# Substitutions in a minibinder against a phosphate-binding protein

The target is the phosphate ABC transporter substrate-binding protein from Pseudomonadota.

Target sequence: MTRCARLLLLLALLLPAWARADADLVLVVNAKSGVDRLTQEEAVNIFMGRYRQLPSGIPAVPIDQPDTQPEKALFYRLLVNKDLAEINAYWARLLFSGRTSPPHQAKSAAEALDLLARQRGAIGYIERSQVDARVKIVLDLGR

Starting binder: SQENKNRFMDSFFKSAMPVLKARRKELRDNGDGDSEEAKMVAQMIKLLKKAKKLFDEGKANGEKELSPEEYKLLEEWFVLFDKLKQ

Predicted starting complex, target first:
Amino acid sequence: MTRCARLLLLLALLLPAWARADADLVLVVNAKSGVDRLTQEEAVNIFMGRYRQLPSGIPAVPIDQPDTQPEKALFYRLLVNKDLAEINAYWARLLFSGRTSPPHQAKSAAEALDLLARQRGAIGYIERSQVDARVKIVLDLGR
Amino acid sequence: SQENKNRFMDSFFKSAMPVLKARRKELRDNGDGDSEEAKMVAQMIKLLKKAKKLFDEGKANGEKELSPEEYKLLEEWFVLFDKLKQ
């Protein structure tokens, strides 16, 4: 085995972050929303602005993570197979009409979690490890 | 809310411009600076700069709606975006 082949094998061992790229994302609602489960189609329609209510009838408040959070890009890839540029273009077009608003843009991951805990209509995406009694998992997005 | 719409538009402008500038540089570095794609990317950068300037001025003045000029610039920008996505 050449020295280059040994170096490549060692470099492959130094890429553990690449091997654990699967975030375990879940879609959650406020624990008091009255919603137990959502289909992926329902989640798509809520986050893309087609549905204004949760299935329980409560007005939906979809929460986006900030653009700096890797969960946002992963969420939209898993949900609709679109990158963030495509999602931003979708919403920029709809804002021309003035008929709908994009999901609420949280200023930080901490604000996103706070909104989920405080608002009965809040719906958002977080890692499973972040779930506590204030929210309920309604769709498992993980891979 | 108007704050959420403004925050979204700020995010759109902030994310789109670096991507377009990076693509323009890549096309120039590869010898494709005179290609149809390079012309479209250059025009998209120009339109986006104009739209951002008008948006920032309207936001500073408390305007809630895009002006007719902003709407036209963004509409033209999205025509080019669609052509590049194909």
């Amino acid at each position: 085995m050449t020295r280059c082949a040994r170096l490549l094998l060692l470099l492959a061992l130094l890429l553990p972050a690449w091997a654990r790229a699967d975030a375990d994302l879940v879609l959650v609602v406020n624990a008091k929303s009255g919603v137990d489960r959502l289909t992926q189609e329902e989640a798509v329609n809520i986050f893309m602005g087609r549905y204004r209510q949760l299935p329980s009838g409560i007005p939906a408040v979809p929460i986006d993570q900030p653009d700096t959070q890797p969960e946002k890009a992963l969420f939209y890839r898993l949900l609709v197979n679109k990158d963030l540029a495509e999602i931003n273009a979708y919403w920029a077009r709809l804002l021309f009409s003035g008929r709908t608003s994009p999901p609420h843009q949280a200023k930080s991951a901490a604000e996103a979690l706070d909104l989920l805990a405080r608002q009965r209509g809040a719906i958002g995406y977080i890692e499973r490890s972040q779930v506590d009694a204030r929210v309920k998992i309604v769709l498992d997005l993980g891979r | 809310s108007q704050e959420n719409k403004n925050r979204f538009m700020d995010s759109f402008f902030k994310s789109a411009m670096p991507v377009l500038k990076a693509r323009r540089k890549e096309l120039r570095d590869n010898g494709d600076g005179d290609s149809e794609e390079a012309k479209m990317v250059a025009q998209m950068i120009k339109l986006l700069k104009k739209a951002k300037k008008l948006f920032d001025e309207g936001k500073a003045n408390g305007e809630k709606e895009l002006s007719p000029e902003e709407y036209k610039l963004l509409e033209e920008w999205f025509v080019l975006f669609d052509k590049l996505k194909q």

Every structure and outcome here is a computed prediction, not a laboratory measurement.

## Step 1: p.Phe78Asp

The substitution p.Phe78Asp, in binder helix 3, appears detrimental to predicted binding. Phe78 lies against target Ala89, Ala92, Arg93 and Phe96, whereas the aspartate variant cannot be placed reliably. A short, charged side chain probably suits this largely nonpolar patch poorly. Phe78 stays.

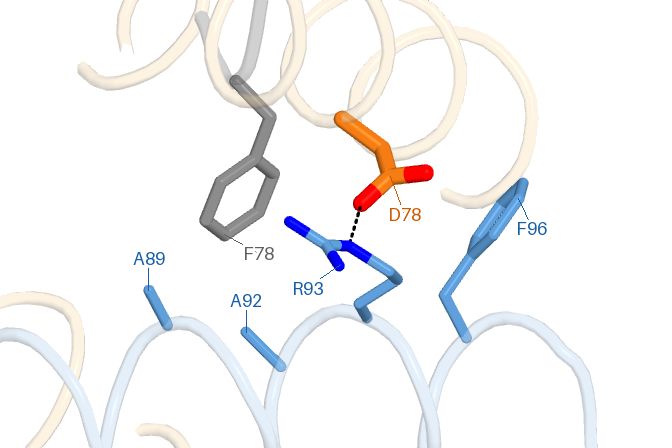
p.Phe78Asp, with the old side chain gray, the new one orange, and target Ala89, Ala92, Arg93 and Phe96 blue. Only one of the repeated predictions is pictured each time, with dashes for its possible hydrogen bonds; the description keeps to bonds found in a majority of the models.

## Step 2: p.Met9Arg

For predicted binding, p.Met9Arg in helix 1 is detrimental. Methionine touches target Leu95, and arginine leaves the binding mode uncertain, perhaps because it brings charge to a hydrophobic contact. The starting design stands.

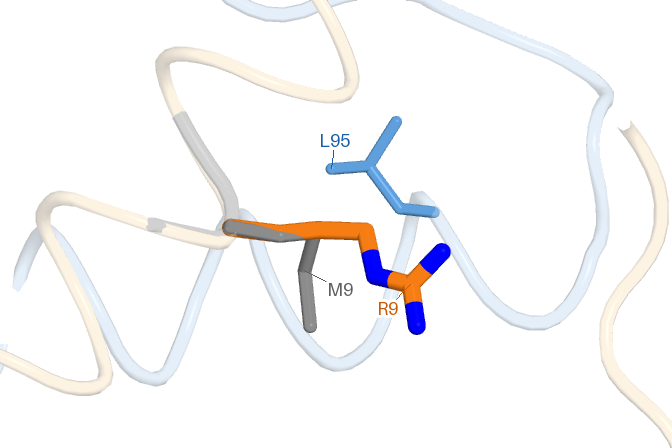
p.Met9Arg beside target Leu95, with the variant superposed on the earlier pose.

## Step 3: p.Ala16Asn and p.Leu66Phe

The variant with p.Ala16Asn in helix 1 and p.Leu66Phe in a loop is predicted to perform far better than the starting design. Ala16 has no stable contact, but asparagine rests on target Ala85 and hydrogen-bonds to its backbone. Phe66 keeps leucine's contact with target Phe96 and also reaches Leu95.

Elsewhere, binder Ser11 gains a backbone hydrogen bond to target Asn88. Either substitution could drive the improvement, and both are carried forward.

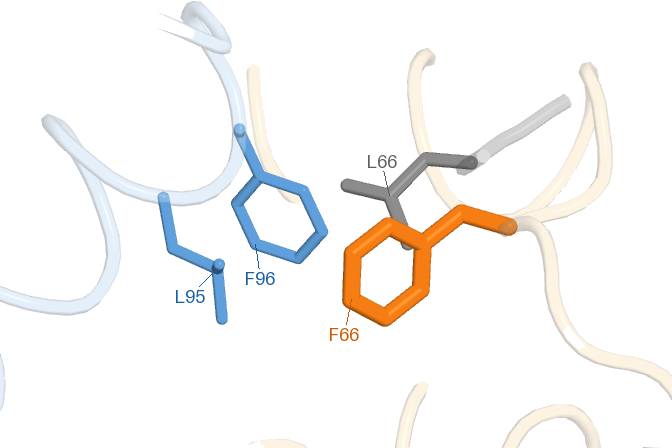
p.Leu66Phe with target Leu95 and Phe96.

## Step 4: p.Glu3Gly and p.Arg7Gln

Modelling p.Glu3Gly with p.Arg7Gln, both in helix 1, suggests much poorer binding. Glycine loses Glu3's salt bridge to target Lys107. Gln7 retains arginine's hydrogen bond to the target Gln105 backbone but no longer touches Lys107.

The binder shifts, and its Asn4 trades backbone bonds with target Pro103 and Gln105 for one with Pro102. Glycine may also loosen the helix, but the two effects cannot be separated. Neither substitution is kept.

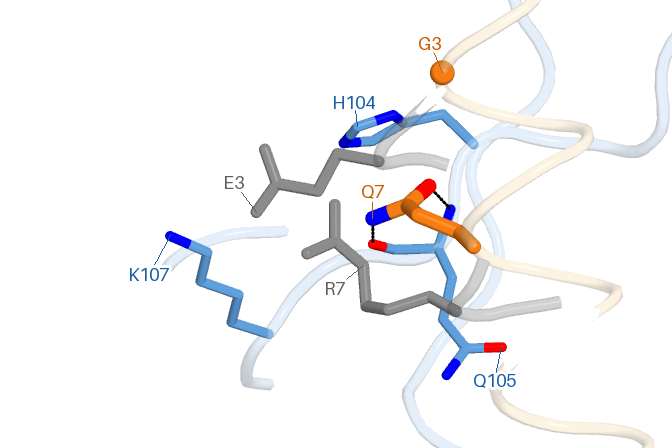
p.Glu3Gly and p.Arg7Gln with target His104, Gln105 and Lys107.

## Step 5: p.Ser15Asp

In helix 1, p.Ser15Asp appears strongly detrimental to modelled binding. Serine fits against target Leu84 and Ala85 and hydrogen-bonds to Asn88. Aspartate yields no convincing complex, possibly because a carboxylate is costly to bury here. Ser15 remains.

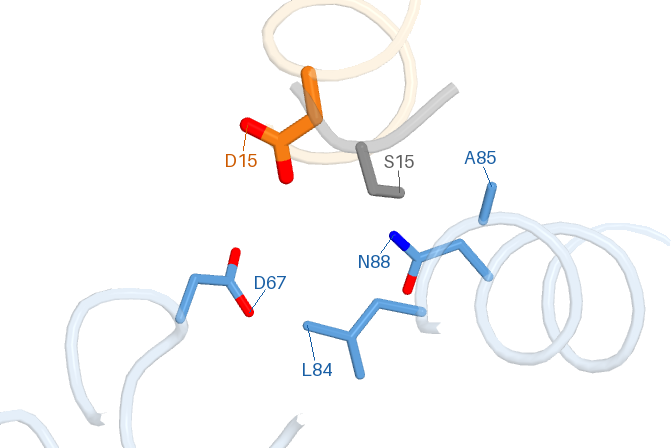
p.Ser15Asp with target Asp67, Leu84, Ala85 and Asn88.

## Step 6: p.Asn4Thr

For computed binding, p.Asn4Thr in helix 1 is highly detrimental. Asparagine hydrogen-bonds to the backbone of target Pro103 and Gln105, while threonine only grazes Pro102, Pro103 and His104. The binder moves, and its Glu3 loses the salt bridge to target Lys107. Threonine is polar but probably lacks the amide's reach, and it is dropped.

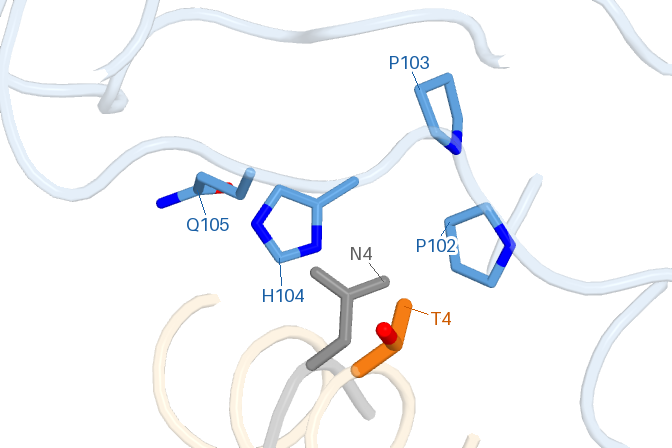
p.Asn4Thr with target Pro102, Pro103, His104 and Gln105.

## Step 7: p.Asn4Ile

Against the target, the p.Asn4Ile variant is expected to perform far worse than the best design so far. Isoleucine touches target Pro102, but its hydrocarbon side chain cannot replace asparagine's hydrogen bonds. Binder Ser11 also loses its bond to target Asp67. Asn4 stays.

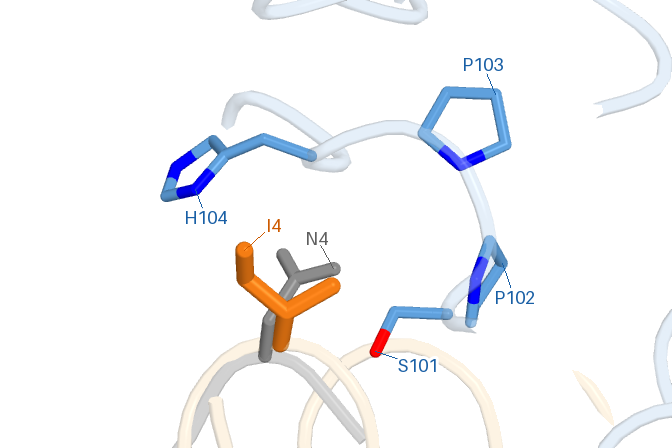
p.Asn4Ile with target Ser101, Pro102, Pro103 and His104, the old binder superposed on the new pose.

## Step 8: p.Phe8Tyr

Modelling p.Phe8Tyr in helix 1 suggests better binding. The ring stays against target Trp91, Pro102 and Gln105 while giving up Asn88, Ala92 and Leu95. Tyrosine adds hydrogen bonds to target Asp64 and the Pro103 backbone, so its hydroxyl seems to satisfy polar groups that phenylalanine cannot. Tyr8 joins Asn16 and Phe66 in the best design so far.

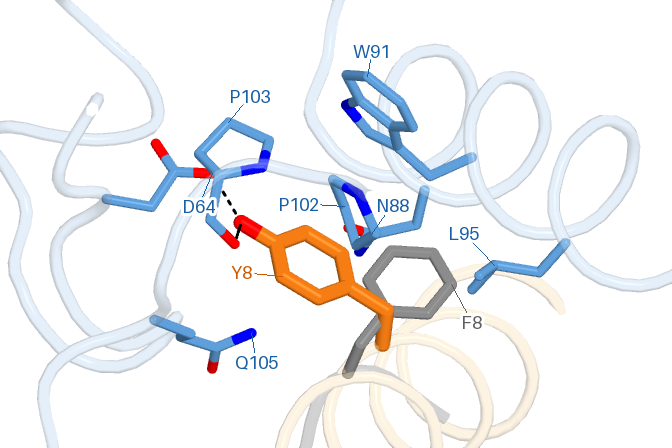
p.Phe8Tyr with target Asp64, Asn88, Trp91, Leu95, Pro102, Pro103 and Gln105.

## Step 9: p.Phe78Ile and p.Asp82Leu

Together, p.Phe78Ile and p.Asp82Leu in helix 3 appear very harmful to predicted binding. Phe78 covers target Ala89, Ala92 and Arg93, but isoleucine reaches only Arg93. Leucine gives up Asp82's salt bridge to that arginine and finds no lasting partner. Either loss could matter, and the pair is discarded.

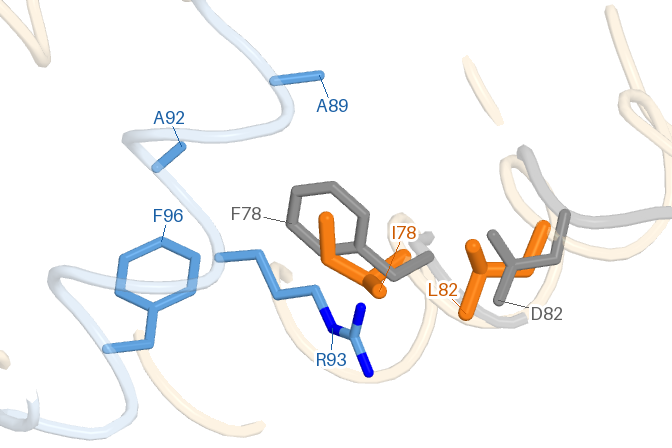
p.Phe78Ile and p.Asp82Leu with target Ala89, Ala92, Arg93 and Phe96.

## Step 10: p.Tyr8Asn and p.Ser15Lys

For modelled binding, p.Tyr8Asn with p.Ser15Lys is severely detrimental. No dependable arrangement emerges from this helix 1 pair. Asparagine lacks the ring that meets target Trp91 and probably cannot reach Asp64, while lysine may crowd serine's place beside target Ala85 and Asn88. Their separate costs are unknown, and neither is retained.

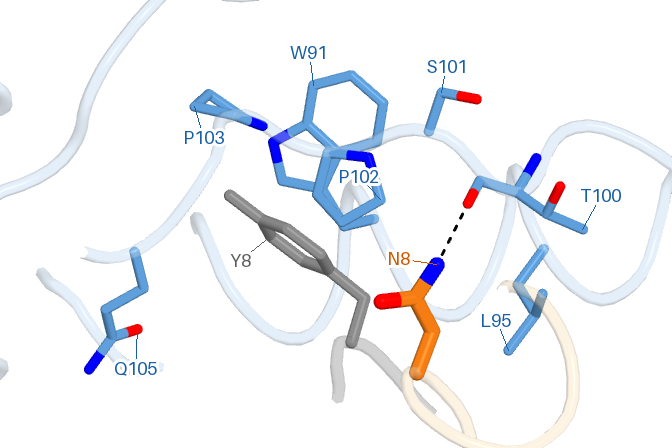
p.Tyr8Asn with target Trp91, Leu95, Thr100 to Pro103, and Gln105.

## Step 11: p.Leu74Ala

The helix 3 variant p.Leu74Ala is predicted to perform about on par with the best design so far. Alanine still touches target Phe96, and binder Met9 now reaches that ring too, which may offset the lost bulk. With no clear gain, Leu74 stays.

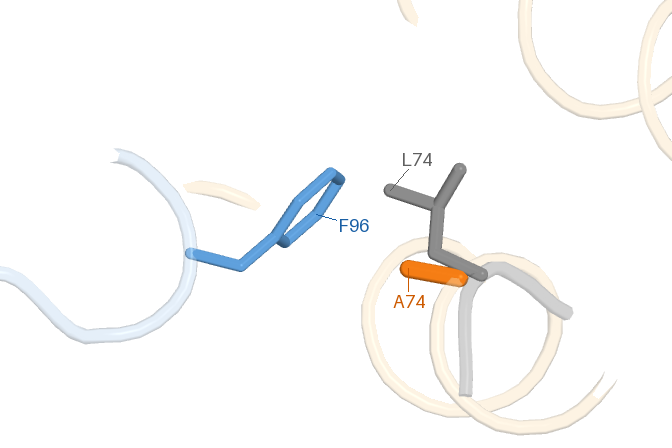
p.Leu74Ala beside target Phe96.

## Step 12: p.Asn4His and p.Asn16His

Modelling p.Asn4His with p.Asn16His in helix 1 suggests far poorer binding. His4 bonds to the target backbone at Pro102 and Pro103, rather than Pro103 and Gln105. His16 preserves the bond to target Ala85 and also touches Ala89, while binder Tyr8 loses its packing against target Asp64.

So much survives that the contacts do not fully explain the large drop. Both asparagines remain.

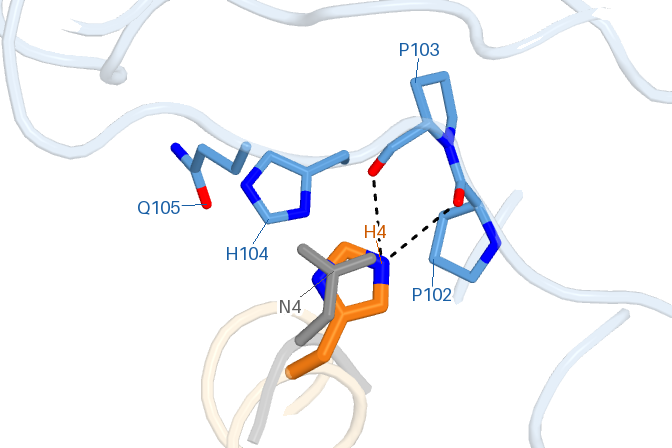
p.Asn4His with target Pro102, Pro103, His104 and Gln105.

## Step 13: p.Leu74Met

In helix 3, p.Leu74Met appears largely inconsequential for predicted binding. Methionine meets target Phe96 as leucine and alanine do, suggesting that this position accepts nonpolar side chains of different sizes. Leucine is kept.

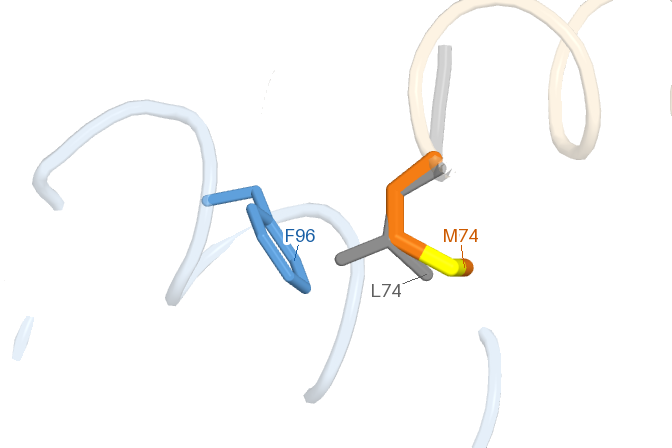
p.Leu74Met beside target Phe96.

## Step 14: p.Phe12Tyr and p.Phe78His

For computed binding, p.Phe12Tyr in helix 1 with p.Phe78His in helix 3 is strongly detrimental. Both phenylalanines rest on target Ala89 and Ala92, and the variant has no well-defined placement. More polar rings may be poorly matched to these methyl side chains, although neither substitution is tested alone. Both are dropped.

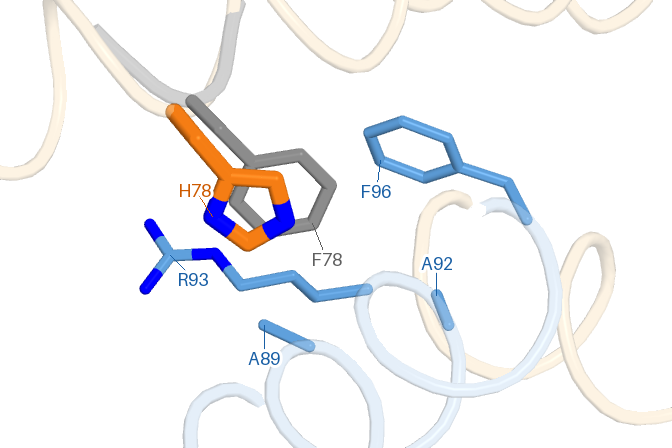
p.Phe78His with target Ala89, Ala92, Arg93 and Phe96, the variant superposed on the earlier pose.

## Step 15: p.Ser11His

The helix 1 variant p.Ser11His is expected to perform far worse than the best design so far. Ser11 hydrogen-bonds to target Asp67 and, through its own backbone, to Asn88. With histidine the complex becomes uncertain, plausibly because the ring needs too much room. Serine stays.

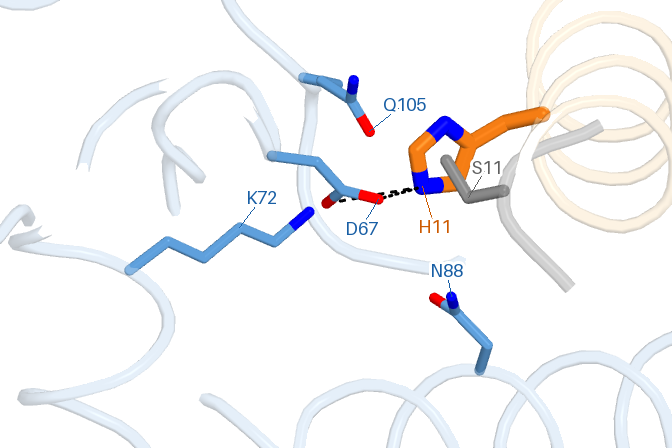
p.Ser11His with target Asp67, Lys72, Asn88 and Gln105.

## Step 16: p.Lys5Phe and p.Phe78Lys

Modelling p.Lys5Phe in helix 1 with p.Phe78Lys in helix 3 suggests much weaker binding. Lys5 lies along target Leu95, and Phe78 covers target Ala89, Ala92 and Arg93, but the variant cannot be positioned with confidence. Lysine at 78 would remove the ring and put positive charge near that arginine, though Phe5 may contribute too. Neither is adopted.

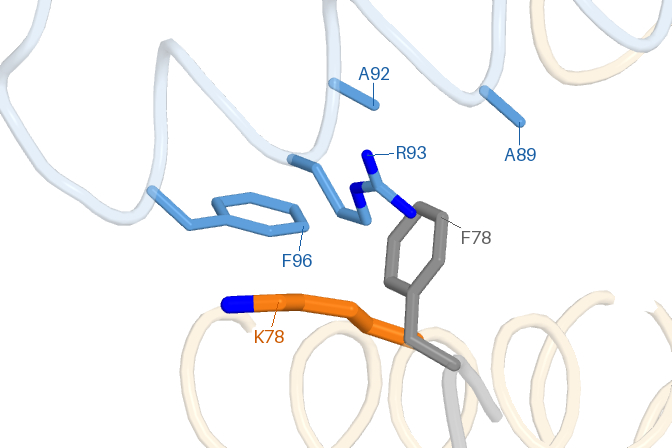
p.Phe78Lys with target Ala89, Ala92, Arg93 and Phe96.

## The resulting design

The best design overall carries p.Phe8Tyr, p.Ala16Asn and p.Leu66Phe, and its predicted binding is far better than that of the start.

Final binder: SQENKNRYMDSFFKSNMPVLKARRKELRDNGDGDSEEAKMVAQMIKLLKKAKKLFDEGKANGEKEFSPEEYKLLEEWFVLFDKLKQ

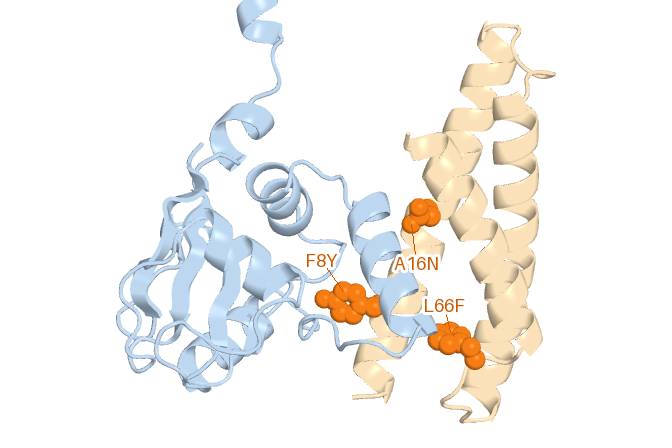
The final complex, with the target pale blue, the binder pale orange, and side chains that differ from the start as orange spheres.

## What this target wants from a binder

Along binder helix 1, the predictions favor well-fitted hydrogen-bonding groups. Asn4 engages the target's loop backbone at Pro103 and Gln105, and Tyr8 combines packing on target Trp91 with bonds to Asp64 and Pro103. Small serines are preferred at 11 and 15, beside target Asp67 and Asn88. Asn16, at the target Ala85 backbone, is favored together with Phe66, their individual shares unresolved.

Over target Ala89, Ala92, Leu95 and Phe96, the predictions favor a nonpolar surface built from binder Met9, Phe12, Phe66 and Phe78, with Asp82 alongside to pair with target Arg93. Binder position 74 tolerates alanine, leucine or methionine.

The predictions disfavor arginine at binder position 9, aspartate at 15 or 78, a bulky histidine at 11, and replacements for Asn4 that lose its bond to target Gln105. Evidence for keeping binder Glu3, Lys5, Arg7, Phe12 and Asp82 is weaker, because each is changed only as part of a pair.